User: Which surface does this 66-residue minibinder cover on its target, a bacterial NAD(P)-binding domain-containing protein?

Target: MVVWGDGRAIRDFAYSRDVAEGVILALHYGTGGGFVNLGSGKGYSVRELVETLRSFIDFNYEFDTTKPSGFPRRVMDISLARKLIHYDPTTSLRDGLKETWDWYINHQDEYLKKVNYFKE

Starting binder: QPLPELSEELVERVRRYVREYGGMVPVTVRRDGDEVSVHFIVPGRVVEPDEEFAELLAEAARVYRN

Predicted complex (target, then binder):
């Protein structure tokens, strides 16, 4: 697997169940006329994400530093969601990645459209 | 303060769409009365819900009136 950039870019990876609960909480409480953010509120490097995947998936990877990696840091500020709708995303990066991976493995032939998380 | 009891059925239906739009992407959400907006934050763009997900959000908004 080839990963674009050097793996130092910082991103927010949000577990789908935490996000789904956040959506329902937003419907229940209302958001006061503005948007609230349903991220994890934590920054992870692309390198951390790839090494976390390697803790339960057997694969090799390399970085291609000739390719763009995008903005150095994109992490959601979830403080308003915590305050207004009691959003509390508690799932660890590893548990979230493992559940998402297990879901993709069991639904590969149903999923023809992909978002590539590991590319800019 | 106690959190509301969330419908597992509705949560799982919403989760299905969240996974389909990118697995582990953050989302922004707004609810203003009966108007609901959800955007998926993927690298390089923002994605709007398709018609099926928009209908689910409208249904869920009627169940969870604020």
């Amino acid at each position: 697997m080839v990963v674009w950039g050097d793996g130092r870019a910082i991103r927010d990876f949000a577990y789908s169940r935490d996000v789904a609960e956040g959506v329902i909480l937003a419907l229940h409480y209302g958001t006061g006329g503005g948007f609230v953010n349903l991220g994890s509120g934590k920054g992870y490097s692309v390198r951390e994400l790839v090494e976390t995947l390697r803790s339960f998936i057997d694969f090799n990877y390399e970085f291609d530093t000739t390719k763009p990696s995008g903005f150095p840091r994109r992490v959601m500020d979830i403080s308003l969601a915590r305050k207004l709708i009691h959003y509390d995303p508690t799932t660890s990066l590893r548990d979230g990645l493992k559940e998402t991976w297990d879901w993709y493995i069991n639904h590969q032939d149903e999923y023809l459209k992909k978002v590539n998380y590991f590319k800019e | 303060q106690p959190l509301p009891e969330l419908s597992e059925e509705l949560v799982e239906r919403v989760r299905r769409y969240v996974r389909e739009y990118g697995g582990m992407v953050p989302v922004t959400v707004r609810r203003d009365g009966d108007e609901v907006s959800v955007h998926f934050i993927v690298p390089g763009r923002v994605v709007e819900p398709d018609e099926e997900f928009a209908e689910l959000l409208a249904e869920a908004a009627r169940v969870y009136r604020n």

Model: It covers the target helix from Ser16 to His28, the strand from Val36 to Leu38, and nearby loops and helices. Every structure and binding effect described here is computed, not measured.

User: Is it correct that the first trial, binder substitutions Val25Asn and Val27Ala, outperforms the start?

Model: Correct, it is predicted to bind better and becomes the current lead. Position 25, in a loop, loses contact with target Tyr117. On the first strand, Ala27 gives up side-chain contact with target Val19 and Leu38 but keeps its backbone hydrogen bond to Leu38. A smaller residue may let the strand settle, though neither substitution is tested alone.

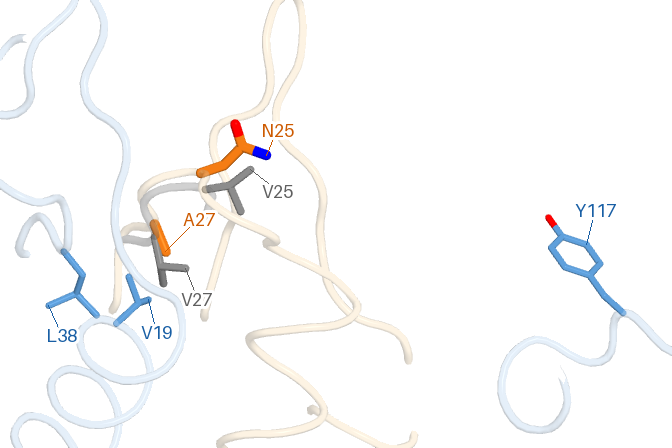
Val27Ala and Val25Asn with target Val19, Leu38 and Tyr117; old side chains are gray, new ones orange and target residues blue. These views use one predicted model apiece and draw its polar contacts as dashes; the text goes by what most predictions agree on, which may be fewer bonds.

User: Does Val18Ser with Ser37Ile show enhanced affinity over the current lead?

Model: No, predicted affinity is diminished. Val18, on the first helix, rests against target Ser16, Val19 and Ala20, while serine reaches only Ala20. Position 37 touches target Phe35 either way, so lost hydrophobic contact at 18 is a plausible cause.

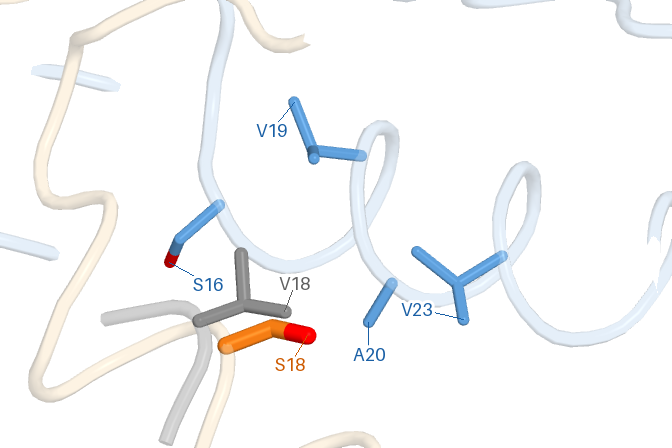
Val18Ser with target Ser16, Val19, Ala20 and Val23.

User: What do Ala27Val and Ala61Val do to affinity?

Model: They lower it in the prediction. Val27 regains target Val19 and Leu38, while position 61, on the second helix, still only grazes target Leu27. More contact need not mean a better fit.

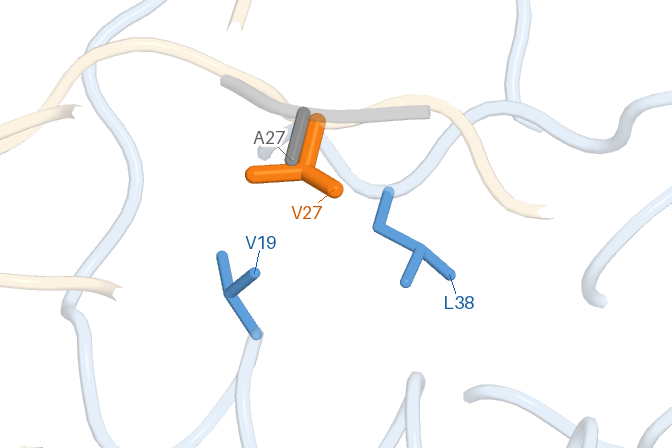
Ala27Val with target Val19 and Leu38.

User: Arg19Glu with Ala61Pro would impair recognition. True?

Model: Not true; predicted recognition stays about steady, and the current lead stands. Glu19, on the first helix, keeps arginine's contact with target Trp103 and hydrogen-bonds to target Ser16. Pro61 makes no lasting target contact.

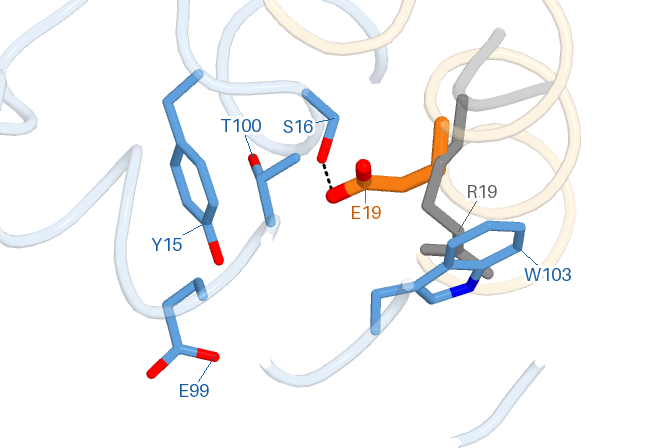
Arg19Glu with target Ser16, Glu99 and Trp103.

User: Does Arg19Glu with Val29Leu outperform the current lead?

Model: No, it is predicted to underperform by a wide margin. Val29, on the first strand, fits against target Ala26 and Leu38; leucine also reaches target Val23 and Val36, while neighbouring binder residues lose contacts. Since Glu19 is tolerated in the previous trial, crowding by leucine is the likelier cause.

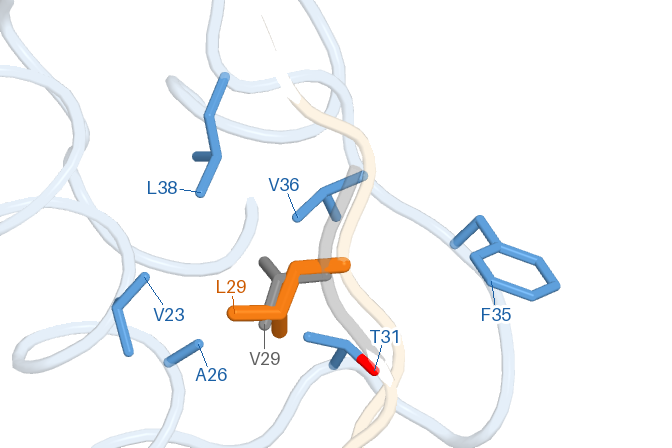
Val29Leu with target Val23, Ala26, Val36 and Leu38.

User: Is affinity enhanced by Asn25Leu with Ala27Val?

Model: No, computed affinity is diminished. Leu25 loses asparagine's faint contact with target Ala14 and Val19, and Val27 again meets target Val19 and Leu38. Both trials restoring valine fall behind, which suggests alanine suits this spot.

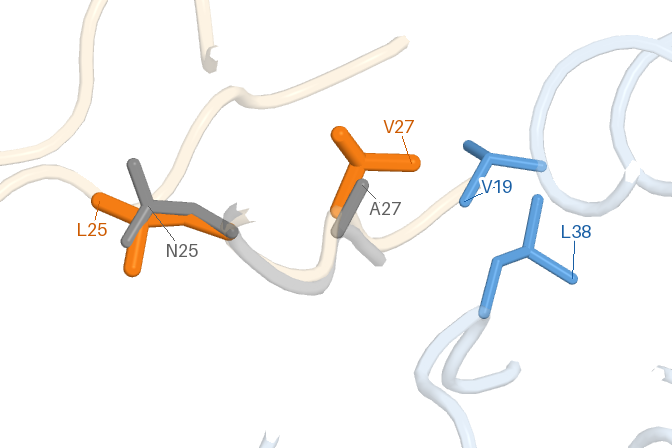
Ala27Val and Asn25Leu with target Val19 and Leu38.

User: How do Asp32Glu and Val42Leu affect affinity?

Model: They raise predicted affinity, and this becomes the current lead. Neither strand position has a stable target contact before or after, so the contacts do not explain the gain.

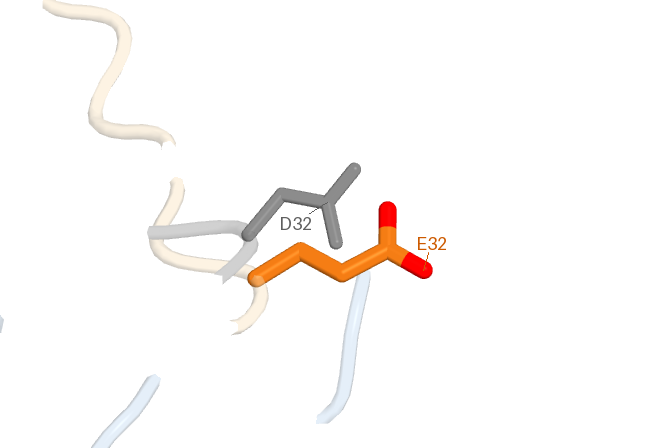
Asp32Glu, with no target residue close enough to draw.

User: Would Pro4Arg with Arg31Tyr impair recognition?

Model: Yes, the prediction is impaired recognition. Arg4, in the opening loop, largely loses proline's contact with target His28. On the first strand, Tyr31 trades arginine's hydrogen bond to the target Leu27 backbone for contacts including target Ala26, Val36 and Ile85. Binder residues 28 to 30 each lose a contact, so the ring may disturb the strand.

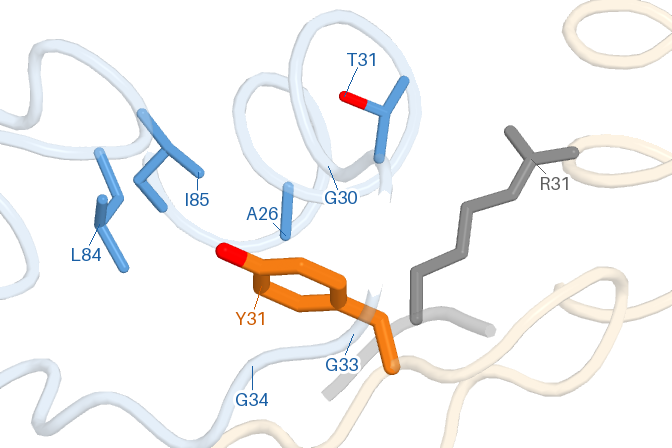
Arg31Tyr with target Ala26, Gly30, Gly34 and Ile85.

User: Is it correct that Val18Tyr with Met24Ile outperforms the current lead?

Model: Incorrect; it is predicted to underperform. The binder's loop residue Met24 nestles among target Phe13, Ala14, Tyr15, Gly96, Leu97 and Thr100. The shorter, branched isoleucine keeps only Phe13, Leu97 and the backbone bond to Ala14. Tyr18 also loses target Ala20, so either could be responsible.

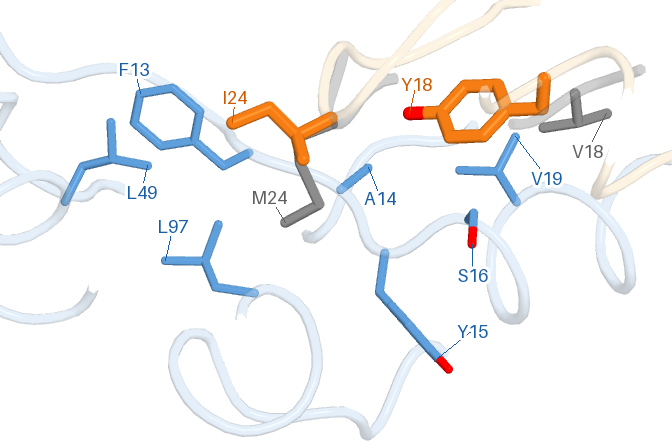
Met24Ile and Val18Tyr with target Phe13, Ala14, Tyr15, Val19 and Leu97.

User: Does Val11Trp with Arg31His show enhanced affinity?

Model: No, expected affinity is diminished. On the first helix, Trp11 leaves valine's hydrophobic partner, target Ile24, for Arg17, Ala20 and Glu21, a more polar patch that may suit it poorly. His31 keeps arginine's contacts and adds target Ala26.

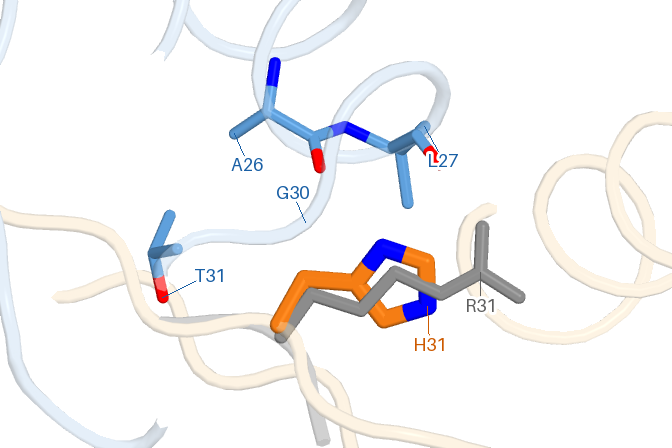
Arg31His with target Ala26, Leu27, Gly30 and Thr31.

User: What do Arg16Lys and Pro26Lys do to affinity?

Model: They lower it, as modelled. Position 16 stays off the target. Lys26 keeps proline's contacts with target Asp12, Gly39 and Met76 and adds a hydrogen bond to the Asp12 backbone. The contacts give no clear reason, but proline's rigidity may help shape this loop.

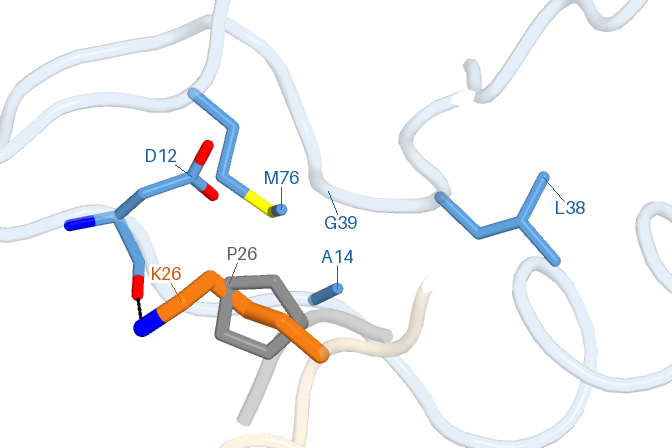
Pro26Lys with target Asp12, Gly39 and Met76.

User: Met24Thr with Arg31His would impair recognition. True?

Model: True, predicted recognition is severely impaired. Thr24 retains only target Thr100 and the backbone bond to target Ala14. His31 makes the same contacts as in its earlier, milder loss, so the emptied hydrophobic pocket probably accounts for the deeper drop.

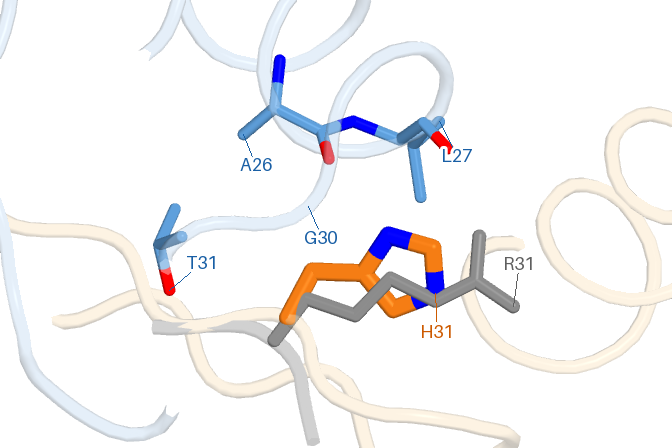
Arg31His with target Ala26, Leu27, Gly30 and Thr31.

User: Does Glu20Tyr with Asn25Glu outperform the current lead?

Model: No, it is predicted to underperform. Glu20, on the first helix, only brushes target Tyr111 and Lys114; tyrosine lies against target Trp103, Glu110 and Lys114 and hydrogen-bonds to Glu110. Glu25 hardly reaches the target. These contacts leave the loss unexplained.

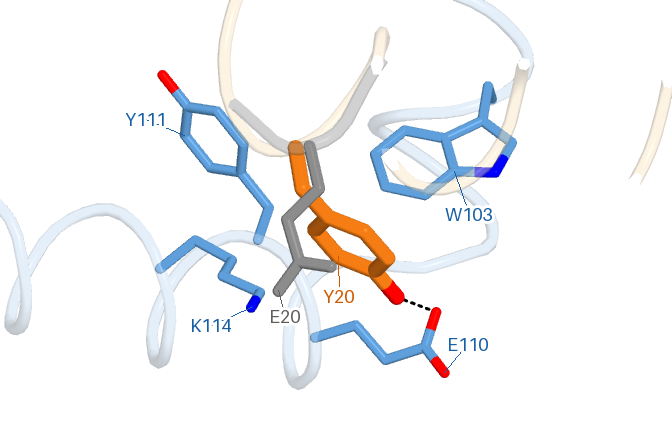
Glu20Tyr with target Trp103, Glu110, Tyr111 and Lys114.

User: Is affinity enhanced by Arg15Phe with Val36Gly?

Model: No, predicted affinity is comparable, so the current lead stays. Phe15 removes a positive charge beside target Arg17, which now forms a salt bridge with binder Glu12. Gly36, on the second strand, loses most of valine's contact with target Leu27. The effects may cancel.

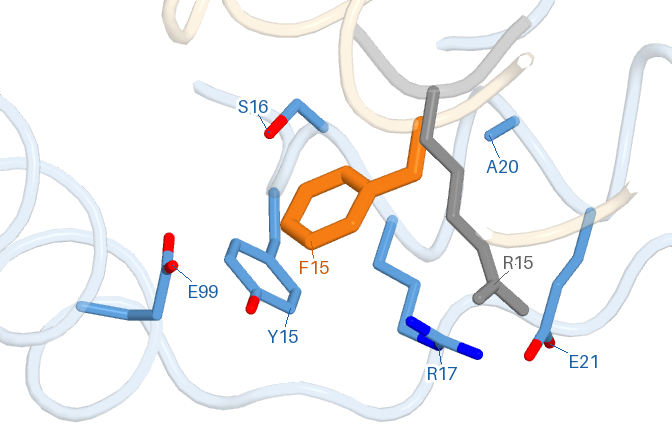
Arg15Phe with target Ser16, Arg17 and Ala20.

User: How do Val14Ile and Arg31Thr affect affinity?

Model: They raise it in the prediction, making this the current lead. Position 14, on the first helix, shifts from target Val23 to Ile24. Binder Thr31 gives up target Leu27 and Gly30 but touches Ala26 and gains hydrogen bonds to the backbones of target Thr31 and Gly33. A short polar side chain may let the strand lie closer.

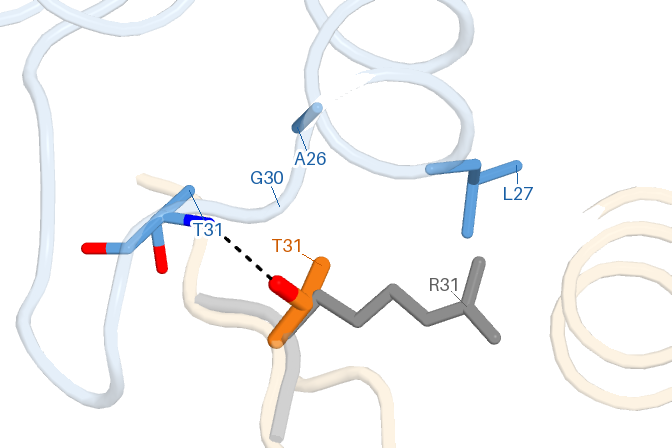
Arg31Thr with target Ala26, Leu27, Gly30 and Thr31.

User: Would Thr31Arg with Pro49Ala impair recognition?

Model: Yes, recognition is predicted to suffer. Arginine recovers target Leu27 and Gly30 but loses threonine's added hydrogen bonds. Loop position 49 stays clear of the target, so this supports a role for threonine without isolating it.

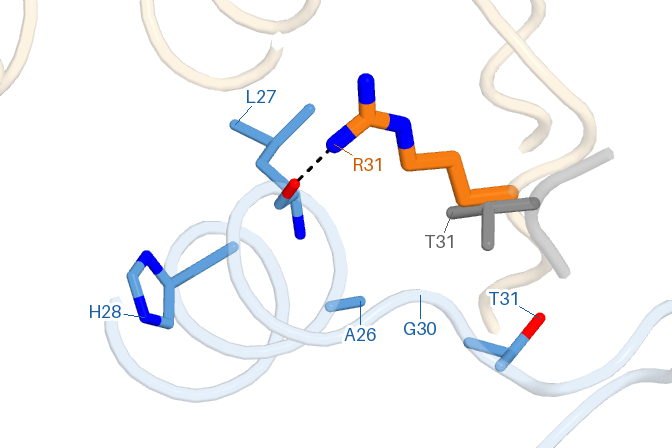
Thr31Arg with target Ala26, Leu27, Gly30 and Thr31.

User: Is it correct that Met24Trp with Leu57Ile outperforms the current lead?

Model: Incorrect; it is expected to underperform. Trp24 keeps most of methionine's pocket but loses target Thr100, while Ile57, on the second helix, makes firmer contact with target Leu27. A rigid ring may fit the pocket less well than a flexible chain.

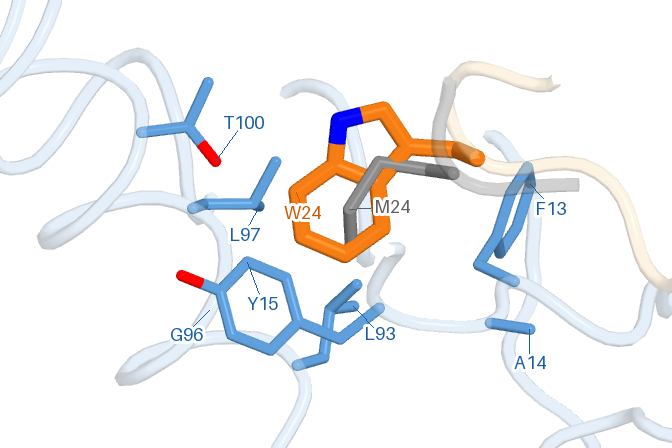
Met24Trp with target Phe13, Tyr15, Leu97 and Thr100.

User: Does Thr28Pro with Val29Phe show enhanced affinity?

Model: No, predicted affinity is diminished. Pro28 swaps target Asn37 for Phe35 and Met76, and Phe29 additionally reaches target Val23 and Leu27. Proline generally suits strands poorly, and phenylalanine may crowd the site as leucine seems to.

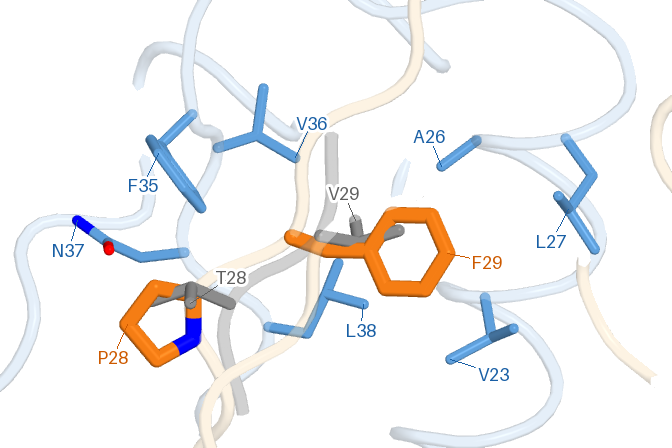
Val29Phe and Thr28Pro with target Val23, Leu27, Phe35 and Asn37.

User: Which design is best overall, and what does this target want?

Model: The best carries Val14Ile, Val25Asn, Val27Ala, Arg31Thr, Asp32Glu and Val42Leu. It is predicted to bind far better than the start, with a confidently modelled interface.

Final binder: QPLPELSEELVERIRRYVREYGGMNPATVRTEGDEVSVHFILPGRVVEPDEEFAELLAEAARVYRN

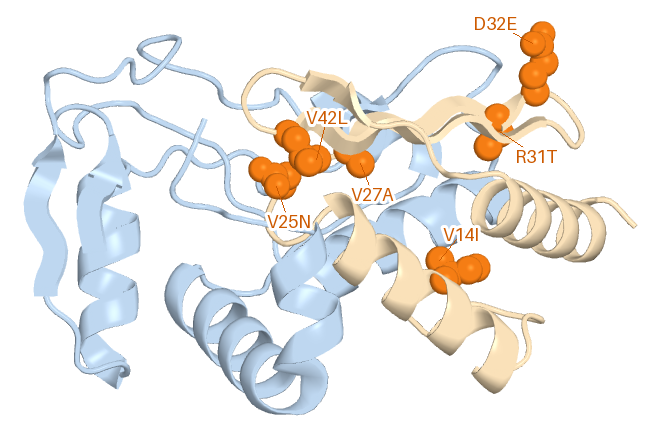
The final complex, with the target pale blue, the binder pale orange and side chains that differ from the start as orange spheres.

Because substitutions come in pairs, each preference is an inference. The predictions favor a long, flexible hydrophobic side chain at binder position 24, where methionine fills the pocket around target Phe13 and Leu97, and a rigid proline at 26. They favor compact residues along the binder's first strand: Ala27 and Val29, bonded to the backbones of target Leu38 and Val36, and a small hydrogen-bonding Thr31. On the binder's first helix, aliphatic Val11, Ile14 and Val18 suit the target face bearing Val19, Ala20 and Ile24, while positions 15 and 19 appear more tolerant.

The predictions argue against shortened or bulky replacements for binder Met24, larger residues at 27, 29 and 31, proline at 28, and aromatic rings at 11 and 18. Close fit and backbone pairing appear to matter more than added contact.